Q: The target is a conserved protein from Tepidicaulis: MAAAGKERKCILSGEVMPAERLVRFVVGPEGQLVPDLAEKLPGRGIWLEARREALEKALKKGLFSRAARQKVEAPEDLGAQVGALLARRALDSLSLARRAGALVAGQERVFELIVKGKALAVIEARDAGADGKKRLRARLKALDQQDLPVVRGPDAEQFGLALGRTNVVHAALTDQRMKSKVLADLARWTTWEPISGSGGKGSE

The starting minibinder is: ESMIIAYMRSWLKYFEKNPEEGKKGKRTEEDDEYNENLPPQSAGDTYEEAKAMYESALASPDGTEFKVN

The two are predicted to dock like this:
Amino acid sequence: MAAAGKERKCILSGEVMPAERLVRFVVGPEGQLVPDLAEKLPGRGIWLEARREALEKALKKGLFSRAARQKVEAPEDLGAQVGALLARRALDSLSLARRAGALVAGQERVFELIVKGKALAVIEARDAGADGKKRLRARLKALDQQDLPVVRGPDAEQFGLALGRTNVVHAALTDQRMKSKVLADLARWTTWEPISGSGGKGSE
Amino acid sequence: ESMIIAYMRSWLKYFEKNPEEGKKGKRTEEDDEYNENLPPQSAGDTYEEAKAMYESALASPDGTEFKVN
């Protein structure tokens, strides 16, 4: 039996969950609140579920100051800053997976991997059009592979930039270790910045 | 300058102004979690760890081990 991964308690909810679902913070000597996505900074960690609204609530309730037993200060836009850091980390994971040969982009290539049973997960651009989404799901149903994970990726332009291409709507992960890393990084970013009702545009 | 380097430098600067707080402390992985039953975090413990990381960065000309990614 593999050992369970690292777990920590969320300062807001009090729930224990895998550290990969949380964001670690540390506090500087003058009360500076610093996010630590790589979990490498010295000091006592203060852990929070990976959700922007949770950070706003924790700051409003003074939970970081209570945990650190000193006045903790954060920039007003810390939530946006953490979101940008999570996005960058997720995009870097995608680039690494491509360079390692563990990620294949392009709808036809993705379908070929699904047919061959070599796709371990599909990443779908967050701004994929309704037709593209339906086409993928219809193909999975026809192949009796509806259990294959399909996860939310970056928008198509960012996805393409991370992979050294123009727009990318679909990519497939083909290696289990890289799948685990990429999906964890994408999940934290996704839960931090949930889909809002504003700003969506169809591809024209 | 990376956010990591700025964090560690802030601890070094703090110690320069508060040298009596540089005593070596003991930290464990259990201390890496909010817990109202733990003692307050000592500046000395965090300073010693930050100093070690910063000095390691000086020994590495490009400082790549301190990247945020």
């Amino acid at each position: 039996m593999a050992a369970a991964g690292k777990e920590r308690k969320c300062i807001l909810s009090g729930e224990v969950m895998p550290a990969e679902r949380l964001v670690r913070f540390v506090v500087g000597p003058e009360g500076q609140l610093v996010p630590d996505l790589a979990e490498k900074l010295p000091g006592r960690g203060i852990w929070l579920e990976a959700r922007r609204e949770a950070l706003e609530k924790a700051l409003k309730k003074g939970l970081f100051s209570r945990a650190a037993r000193q006045k903790v200060e954060a920039p007003e836009d810390l939530g946006a800053q953490v979101g940008a850091l999570l996005a960058r980390r997720a995009l870097d994971s995608l680039s690494l997976a491509r360079r390692a040969g563990a990620l294949v982009a392009g709808q036809e290539r993705v379908f070929e991997l699904i047919v061959k049973g070599k796709a371990l997960a599909v990443i779908e651009a967050r701004d994929a059009g309704a037709d593209g989404k339906k086409r993928l799901r219809a193909r999975l149903k026809a192949l009796d592979q509806q259990d294959l994970p399909v996860v939310r990726g970056p928008d198509a332009e960012q996805f393409g930039l991370a992979l050294g291409r123009t727009n990318v709507v679909h990519a497939a992960l083909t290696d289990q270790r890289m799948k685990s890393k990429v999906l964890a990084d994408l999940a934290r970013w996704t839960t931090w910045e949930p889909i809002s009702g504003s700003g969506g545009k169809g591809s024209e | 300058e990376s956010m990591i380097i700025a964090y560690m430098r802030s601890w070094l600067k703090y110690f320069e102004k508060n040298p009596e707080e540089g005593k070596k402390g003991k930290r464990t992985e259990e201390d890496d979690e909010y817990n109202e039953n733990l003692p307050p975090q000592s500046a000395g413990d965090t300073y010693e760890e930050a100093k070690a990381m910063y000095e390691s960065a000086l020994a590495s000309p490009d400082g790549t081990e301190f990247k945020v990614n």

A: All structures and outcomes here are computed predictions, not measurements.

Q: What happens with methionine in place of the binder's Trp11 and lysine in place of Tyr14? Both original rings rest on target Pro29, and Trp11 also on Gly28.

A: The pair is predicted to destabilize the complex, and the binder cannot be placed reliably. Flat rings probably cover this glycine-proline surface better than flexible chains, though neither mutation is isolated.

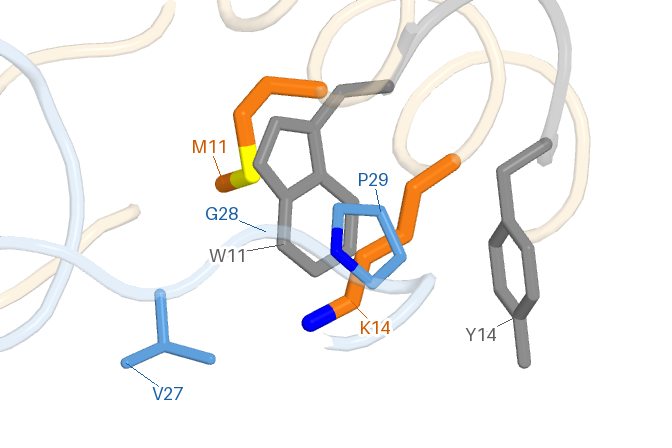
Methionine and lysine in place of Trp11 and Tyr14 near target Val27, Gly28 and Pro29, with old side chains gray, new ones orange and target residues blue. The close-ups each come from a single predicted structure, whose polar contacts are dashed; the description keeps to bonds found in a majority of the models.

Q: And leucine in place of Glu65, a loop residue with no lasting target contact?

A: The predicted effect is neutral, so the baseline, the best design so far, stays. Leucine finds no partner either.

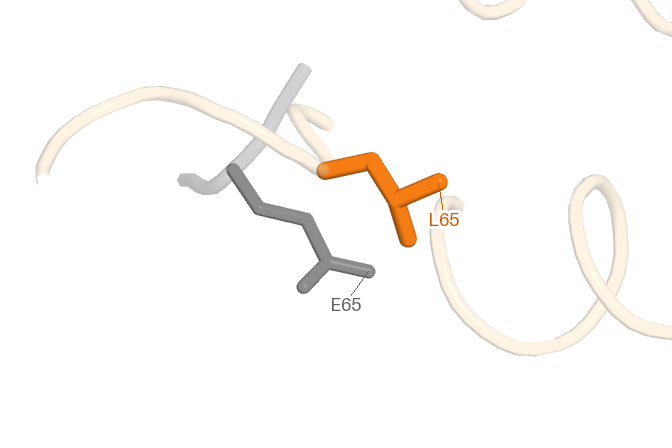
Leucine in place of Glu65, with no target residue close enough to draw.

Q: What about phenylalanine in place of Met3, which touches target Pro35, and tryptophan in place of Glu29, which pairs with target Arg8?

A: The modelled interface holds level. Phe3 reaches target Val34, Pro35 and Leu85, and Trp29 meets Gly43 and Arg44. However, the binder shifts and its Asp32 also loses salt bridges, perhaps cancelling the added packing.

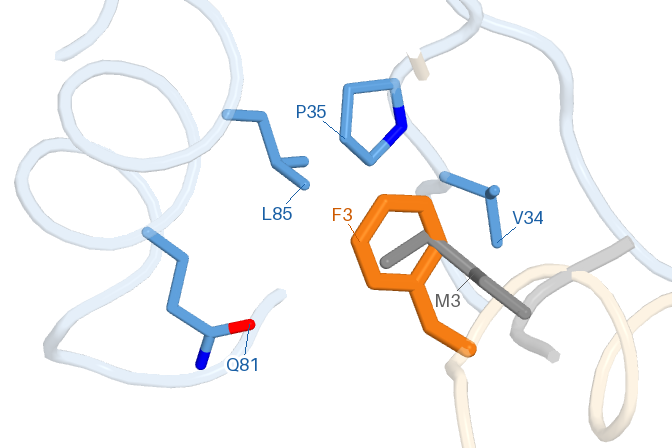
Phenylalanine in place of Met3, with target Val34, Pro35, Gln81 and Leu85.

Q: Binder Thr64 and Lys67 lie in the tail, without steady target contacts. What of serine and tyrosine in their respective places?

A: This variant is predicted to stabilize the complex and becomes the baseline. Tyr67 lies against target Leu85 and Arg88, its backbone hydrogen-bonding to Arg89, while Ser64 only grazes Arg88. Binder Phe66 and Val68 also gain contacts. Trading a positive charge for a ring plausibly suits this arginine-rich helix, although the mutations come together.

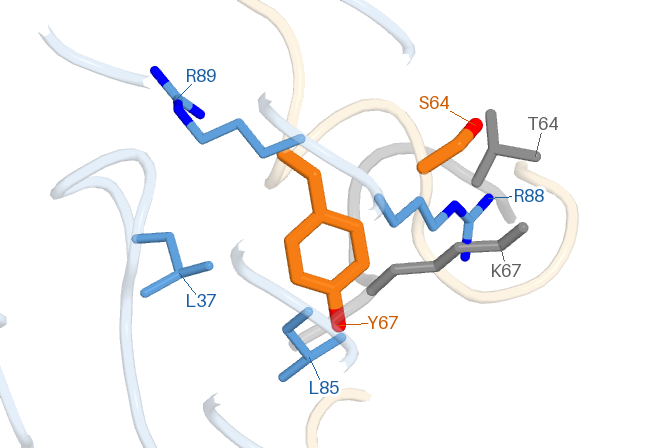
Tyrosine in place of Lys67 and serine in place of Thr64, with target Leu37, Leu85, Arg88 and Arg89.

Q: How does glycine fare in place of Trp11, the ring over target Gly28 and Pro29?

A: The modelled interface deteriorates. Glycine scarcely reaches Pro29, the binder moves, and salt bridges to target Arg8 disappear. This lone mutation suggests the ring matters, though glycine may also loosen the first helix.

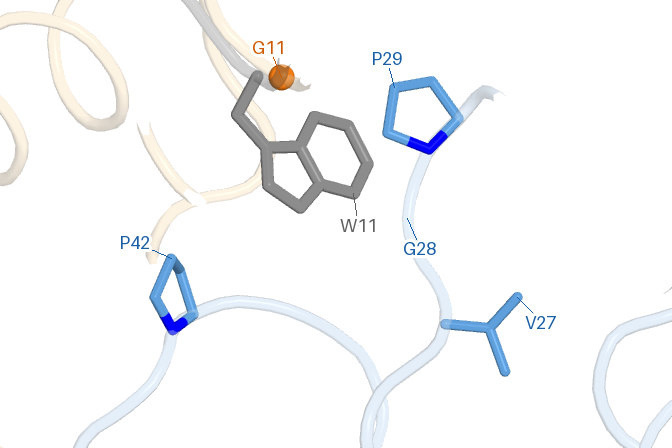
Glycine in place of Trp11, with target Val27, Gly28, Pro29 and Pro42.

Q: Suppose there is lysine in place of Pro40, which contacts target Ala68 and Arg69, and phenylalanine in place of Val68, which contacts target Asp92.

A: Little change is predicted, and neither is kept. Binder Lys40 retains only Arg69, while Phe68 spreads across target Arg88, Arg89 and Asp92. A loss and a gain may offset each other.

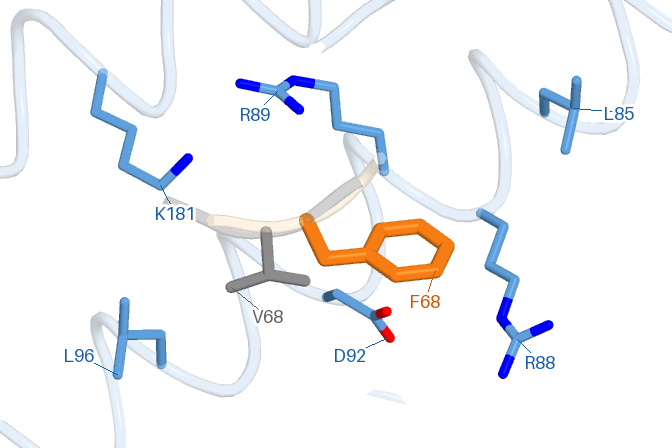
Phenylalanine in place of Val68, with target Leu85, Arg88, Arg89 and Asp92.

Q: What follows from phenylalanine in place of Met8, against target Pro42, with asparagine in place of Tyr67, against target Leu85, Arg88 and Arg89?

A: The predicted effect is negative. Neither new residue holds on to the target, and the binder repositions. Asparagine probably cannot replace the ring's packing, but Phe8 may share responsibility.

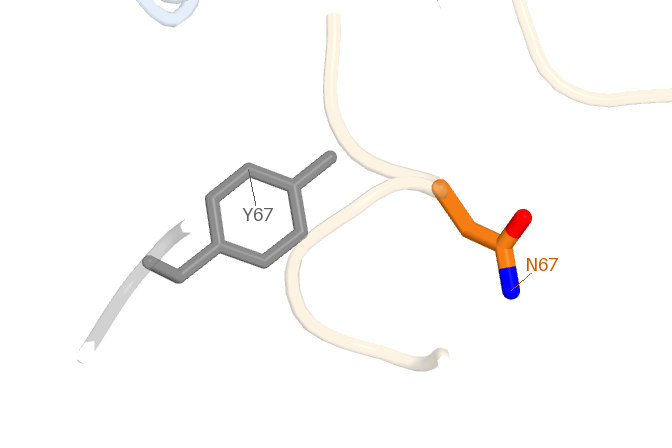
Asparagine in place of Tyr67, with no target residue near enough to show.

Q: And valine in place of Asp45, a loop residue touching target Pro42?

A: The modelled interface improves, making this the baseline. Valine keeps that contact, and binder Tyr67 adds target Leu37. A nonpolar side chain likely suits the proline better than a carboxylate, which is costly to shield from water.

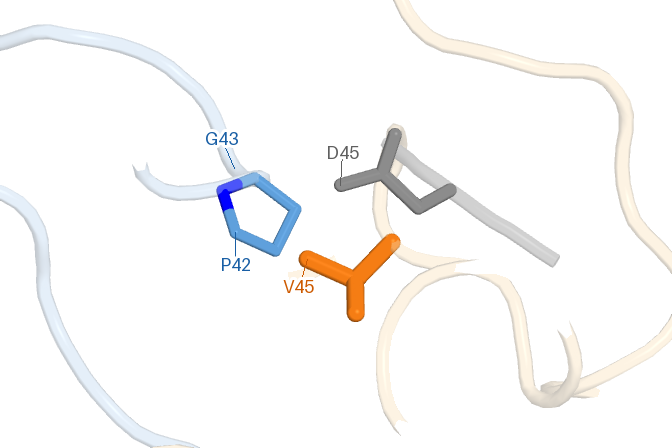
Valine in place of Asp45, with target Pro42 and Gly43.

Q: Binder Gln41 touches target Val27 and hydrogen-bonds to Arg44's backbone, while Asn69 brushes target Lys40, Arg89, Leu96 and Lys181. What about glutamate in place of Gln41 and glutamine in place of Asn69?

A: The prediction is essentially unchanged. Glu41 disengages and Gln69 stays peripheral, but binder Asp31 and Ser42 form hydrogen bonds with target Arg44, possibly compensating.

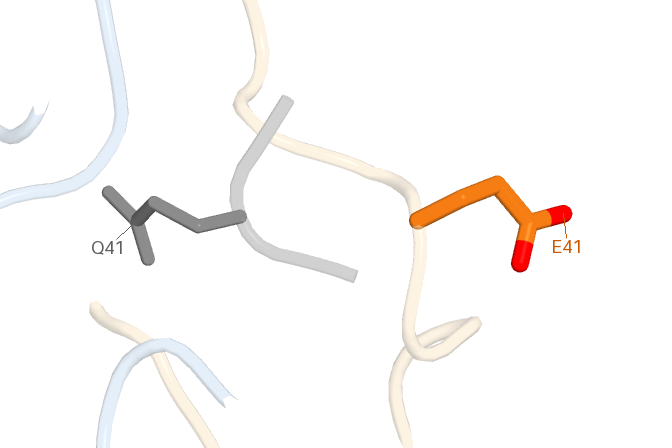
Glutamate in place of Gln41, with no target residue within drawing range.

Q: What about arginine in place of Ile4, which meets target Leu41, and glutamine in place of Glu36, whose backbone bonds to target Arg69?

A: Together they are predicted to destabilize the complex. Arg4 still touches Leu41, but Gln36 merely skims target Arg44, and the binder shifts, shedding other loop contacts. Making the binder more positive may be unfavorable against this basic surface.

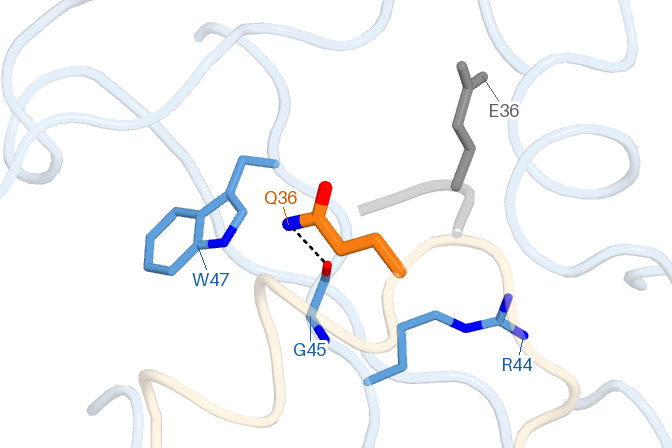
Glutamine in place of Glu36, with target Arg44, Gly45 and Trp47.

Q: Consider proline in place of Ser10, beside target Pro29, and valine in place of Ala43, which lacks a steady contact.

A: Here the modelled interface deteriorates. Pro10 touches target Pro29 and Glu30, and Val43 forms a backbone hydrogen bond with target Gly43, but binder Phe66 loses its hold. Proline may distort the first helix, a cost these new contacts would not reveal.

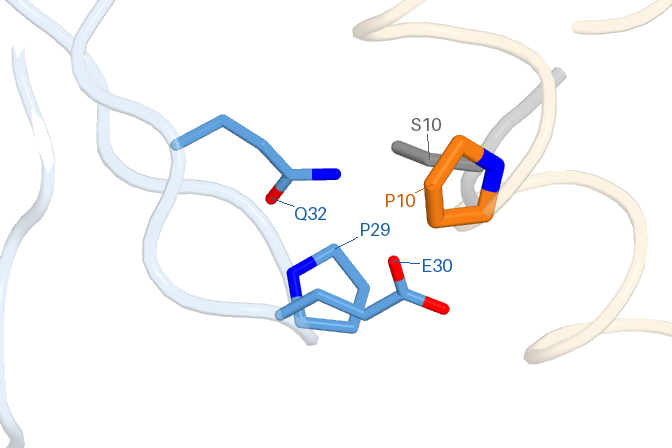
Proline in place of Ser10, with target Pro29, Glu30 and Gln32.

Q: What of aspartate in place of Met3, on target Pro35, with glutamine in place of the loosely engaged Asn69?

A: No clear change is predicted. Asp3 just reaches target Gln81, and Gln69 brushes target Lys40 and Arg89. With phenylalanine also tolerated, binder position 3 appears permissive.

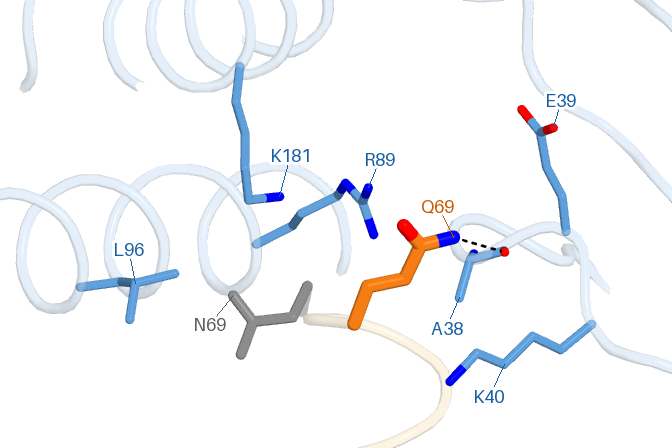
Glutamine in place of Asn69, with target Lys40, Arg89, Leu96 and Lys181.

Q: And methionine in place of Arg27, which hydrogen-bonds to target Gly43 but sits near the like-charged Arg24?

A: The predicted effect is negligible, so the baseline stands. Methionine lies against target Gly43 and Arg44. Relief from repulsion may balance the lost hydrogen bond.

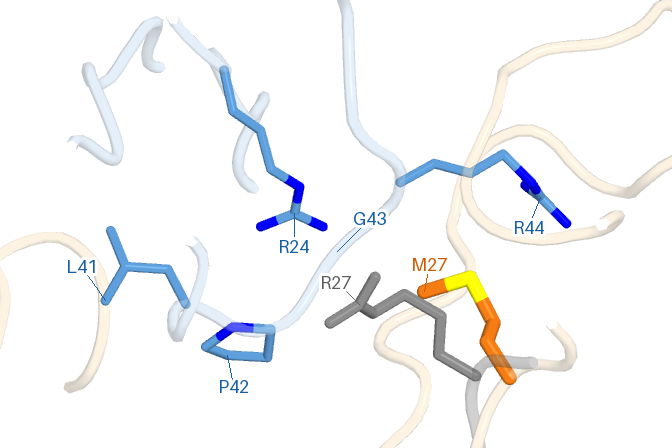
Methionine in place of Arg27, with target Arg24, Gly43 and Arg44.

Q: In the first helix, how about leucine in place of Met8, on target Pro42, and alanine in place of Ser10, on target Pro29?

A: The predicted effect is positive, and both enter the baseline. Each keeps its proline partner while the tail loses some contacts, so the contacts do not explain the gain. Alanine favors helices more than serine does, and leucine is less flexible than methionine, so either might steady the helix.

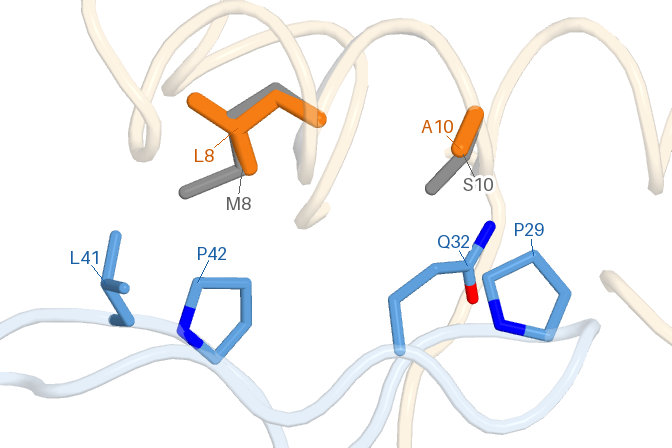
Alanine in place of Ser10 and leucine in place of Met8, with target Pro29, Gln32, Leu41 and Pro42.

Q: What happens with tyrosine in place of Ser42, which hydrogen-bonds to target Arg44, and leucine in place of Val68, on target Asp92?

A: The combination is predicted to stabilize the complex and is carried forward. Tyr42 only grazes target Gly43 and Arg44, while Leu68 spans Arg88, Arg89 and Asp92. Binder Asp32 loses its salt bridges as Asp31 gains one with target Arg24. Leucine may suit the arginines' hydrocarbon stems, but phenylalanine reached the same residues in a neutral variant, so credit remains uncertain.

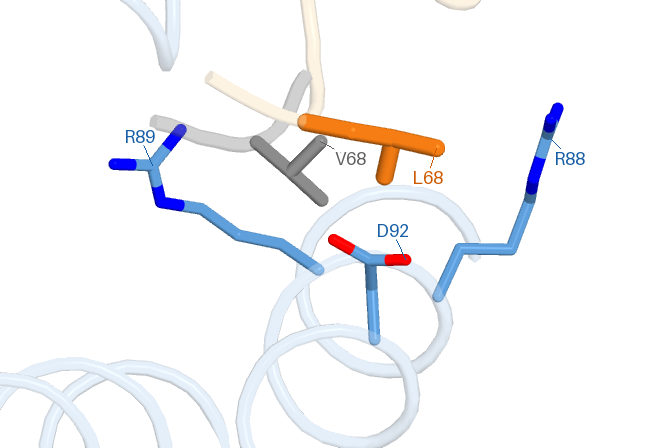
Leucine in place of Val68, with target Arg88, Arg89 and Asp92.

Q: Binder Tyr7 contacts target Val26, Val27, Gly28, Val34, Leu41 and Pro42, hydrogen-bonding to the Val27 and Pro42 backbones. Asn35 skims target Arg44 and Arg69. What about isoleucine in place of Tyr7 and glutamate in place of Asn35?

A: The modelled interface deteriorates. Ile7 retains only Gly28 and Val34. Glu35 gains hydrogen bonds to target Arg44 and Trp47, which apparently cannot make up for losing tyrosine's reach and hydroxyl.

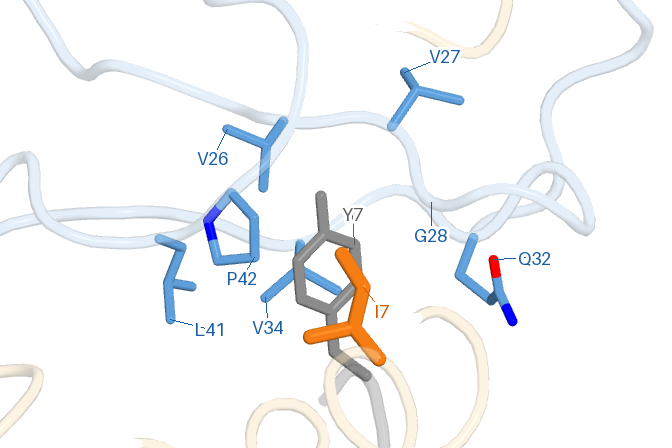
Isoleucine in place of Tyr7, with target Val26, Val27, Gly28, Val34, Leu41 and Pro42.

Q: Which design is best overall?

A: The one carrying Leu8, Ala10, Tyr42, Val45, Ser64, Tyr67 and Leu68. Its modelled interface is confidently placed and greatly improved over the start: ESMIIAYLRAWLKYFEKNPEEGKKGKRTEEDDEYNENLPPQYAGVTYEEAKAMYESALASPDGSEFYLN

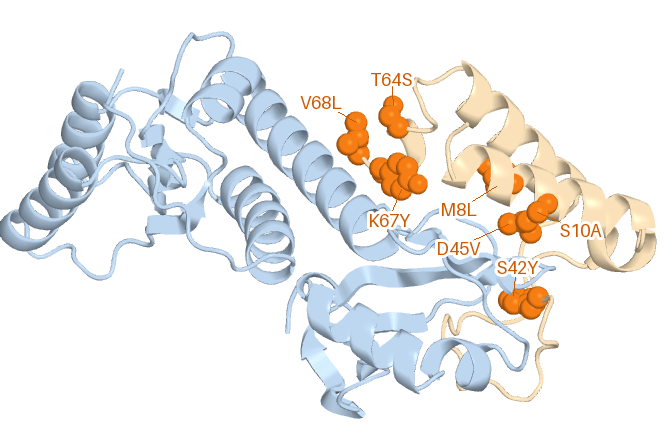
The final complex, with the target pale blue, the binder pale orange and side chains differing from the start as orange spheres.

Q: What does this target want from a binder?

A: The predictions favor an intact first helix, with Tyr7 packing and hydrogen-bonding between target Val27 and Pro42, and rings at binder positions 11 and 14 covering target Pro29. They favor alanine at 10 and aliphatic residues at 8 and 45 against target Pro42. In the tail, they favor Tyr67 and Leu68 along the target helix bearing Leu85, Arg88 and Arg89.

They disfavor removing the rings at 7, 11 or 67, and possibly proline in the first helix or added positive charge around positions 4 and 36. Most of these preferences rest on paired mutations; only those for Trp11 and Val45 are isolated.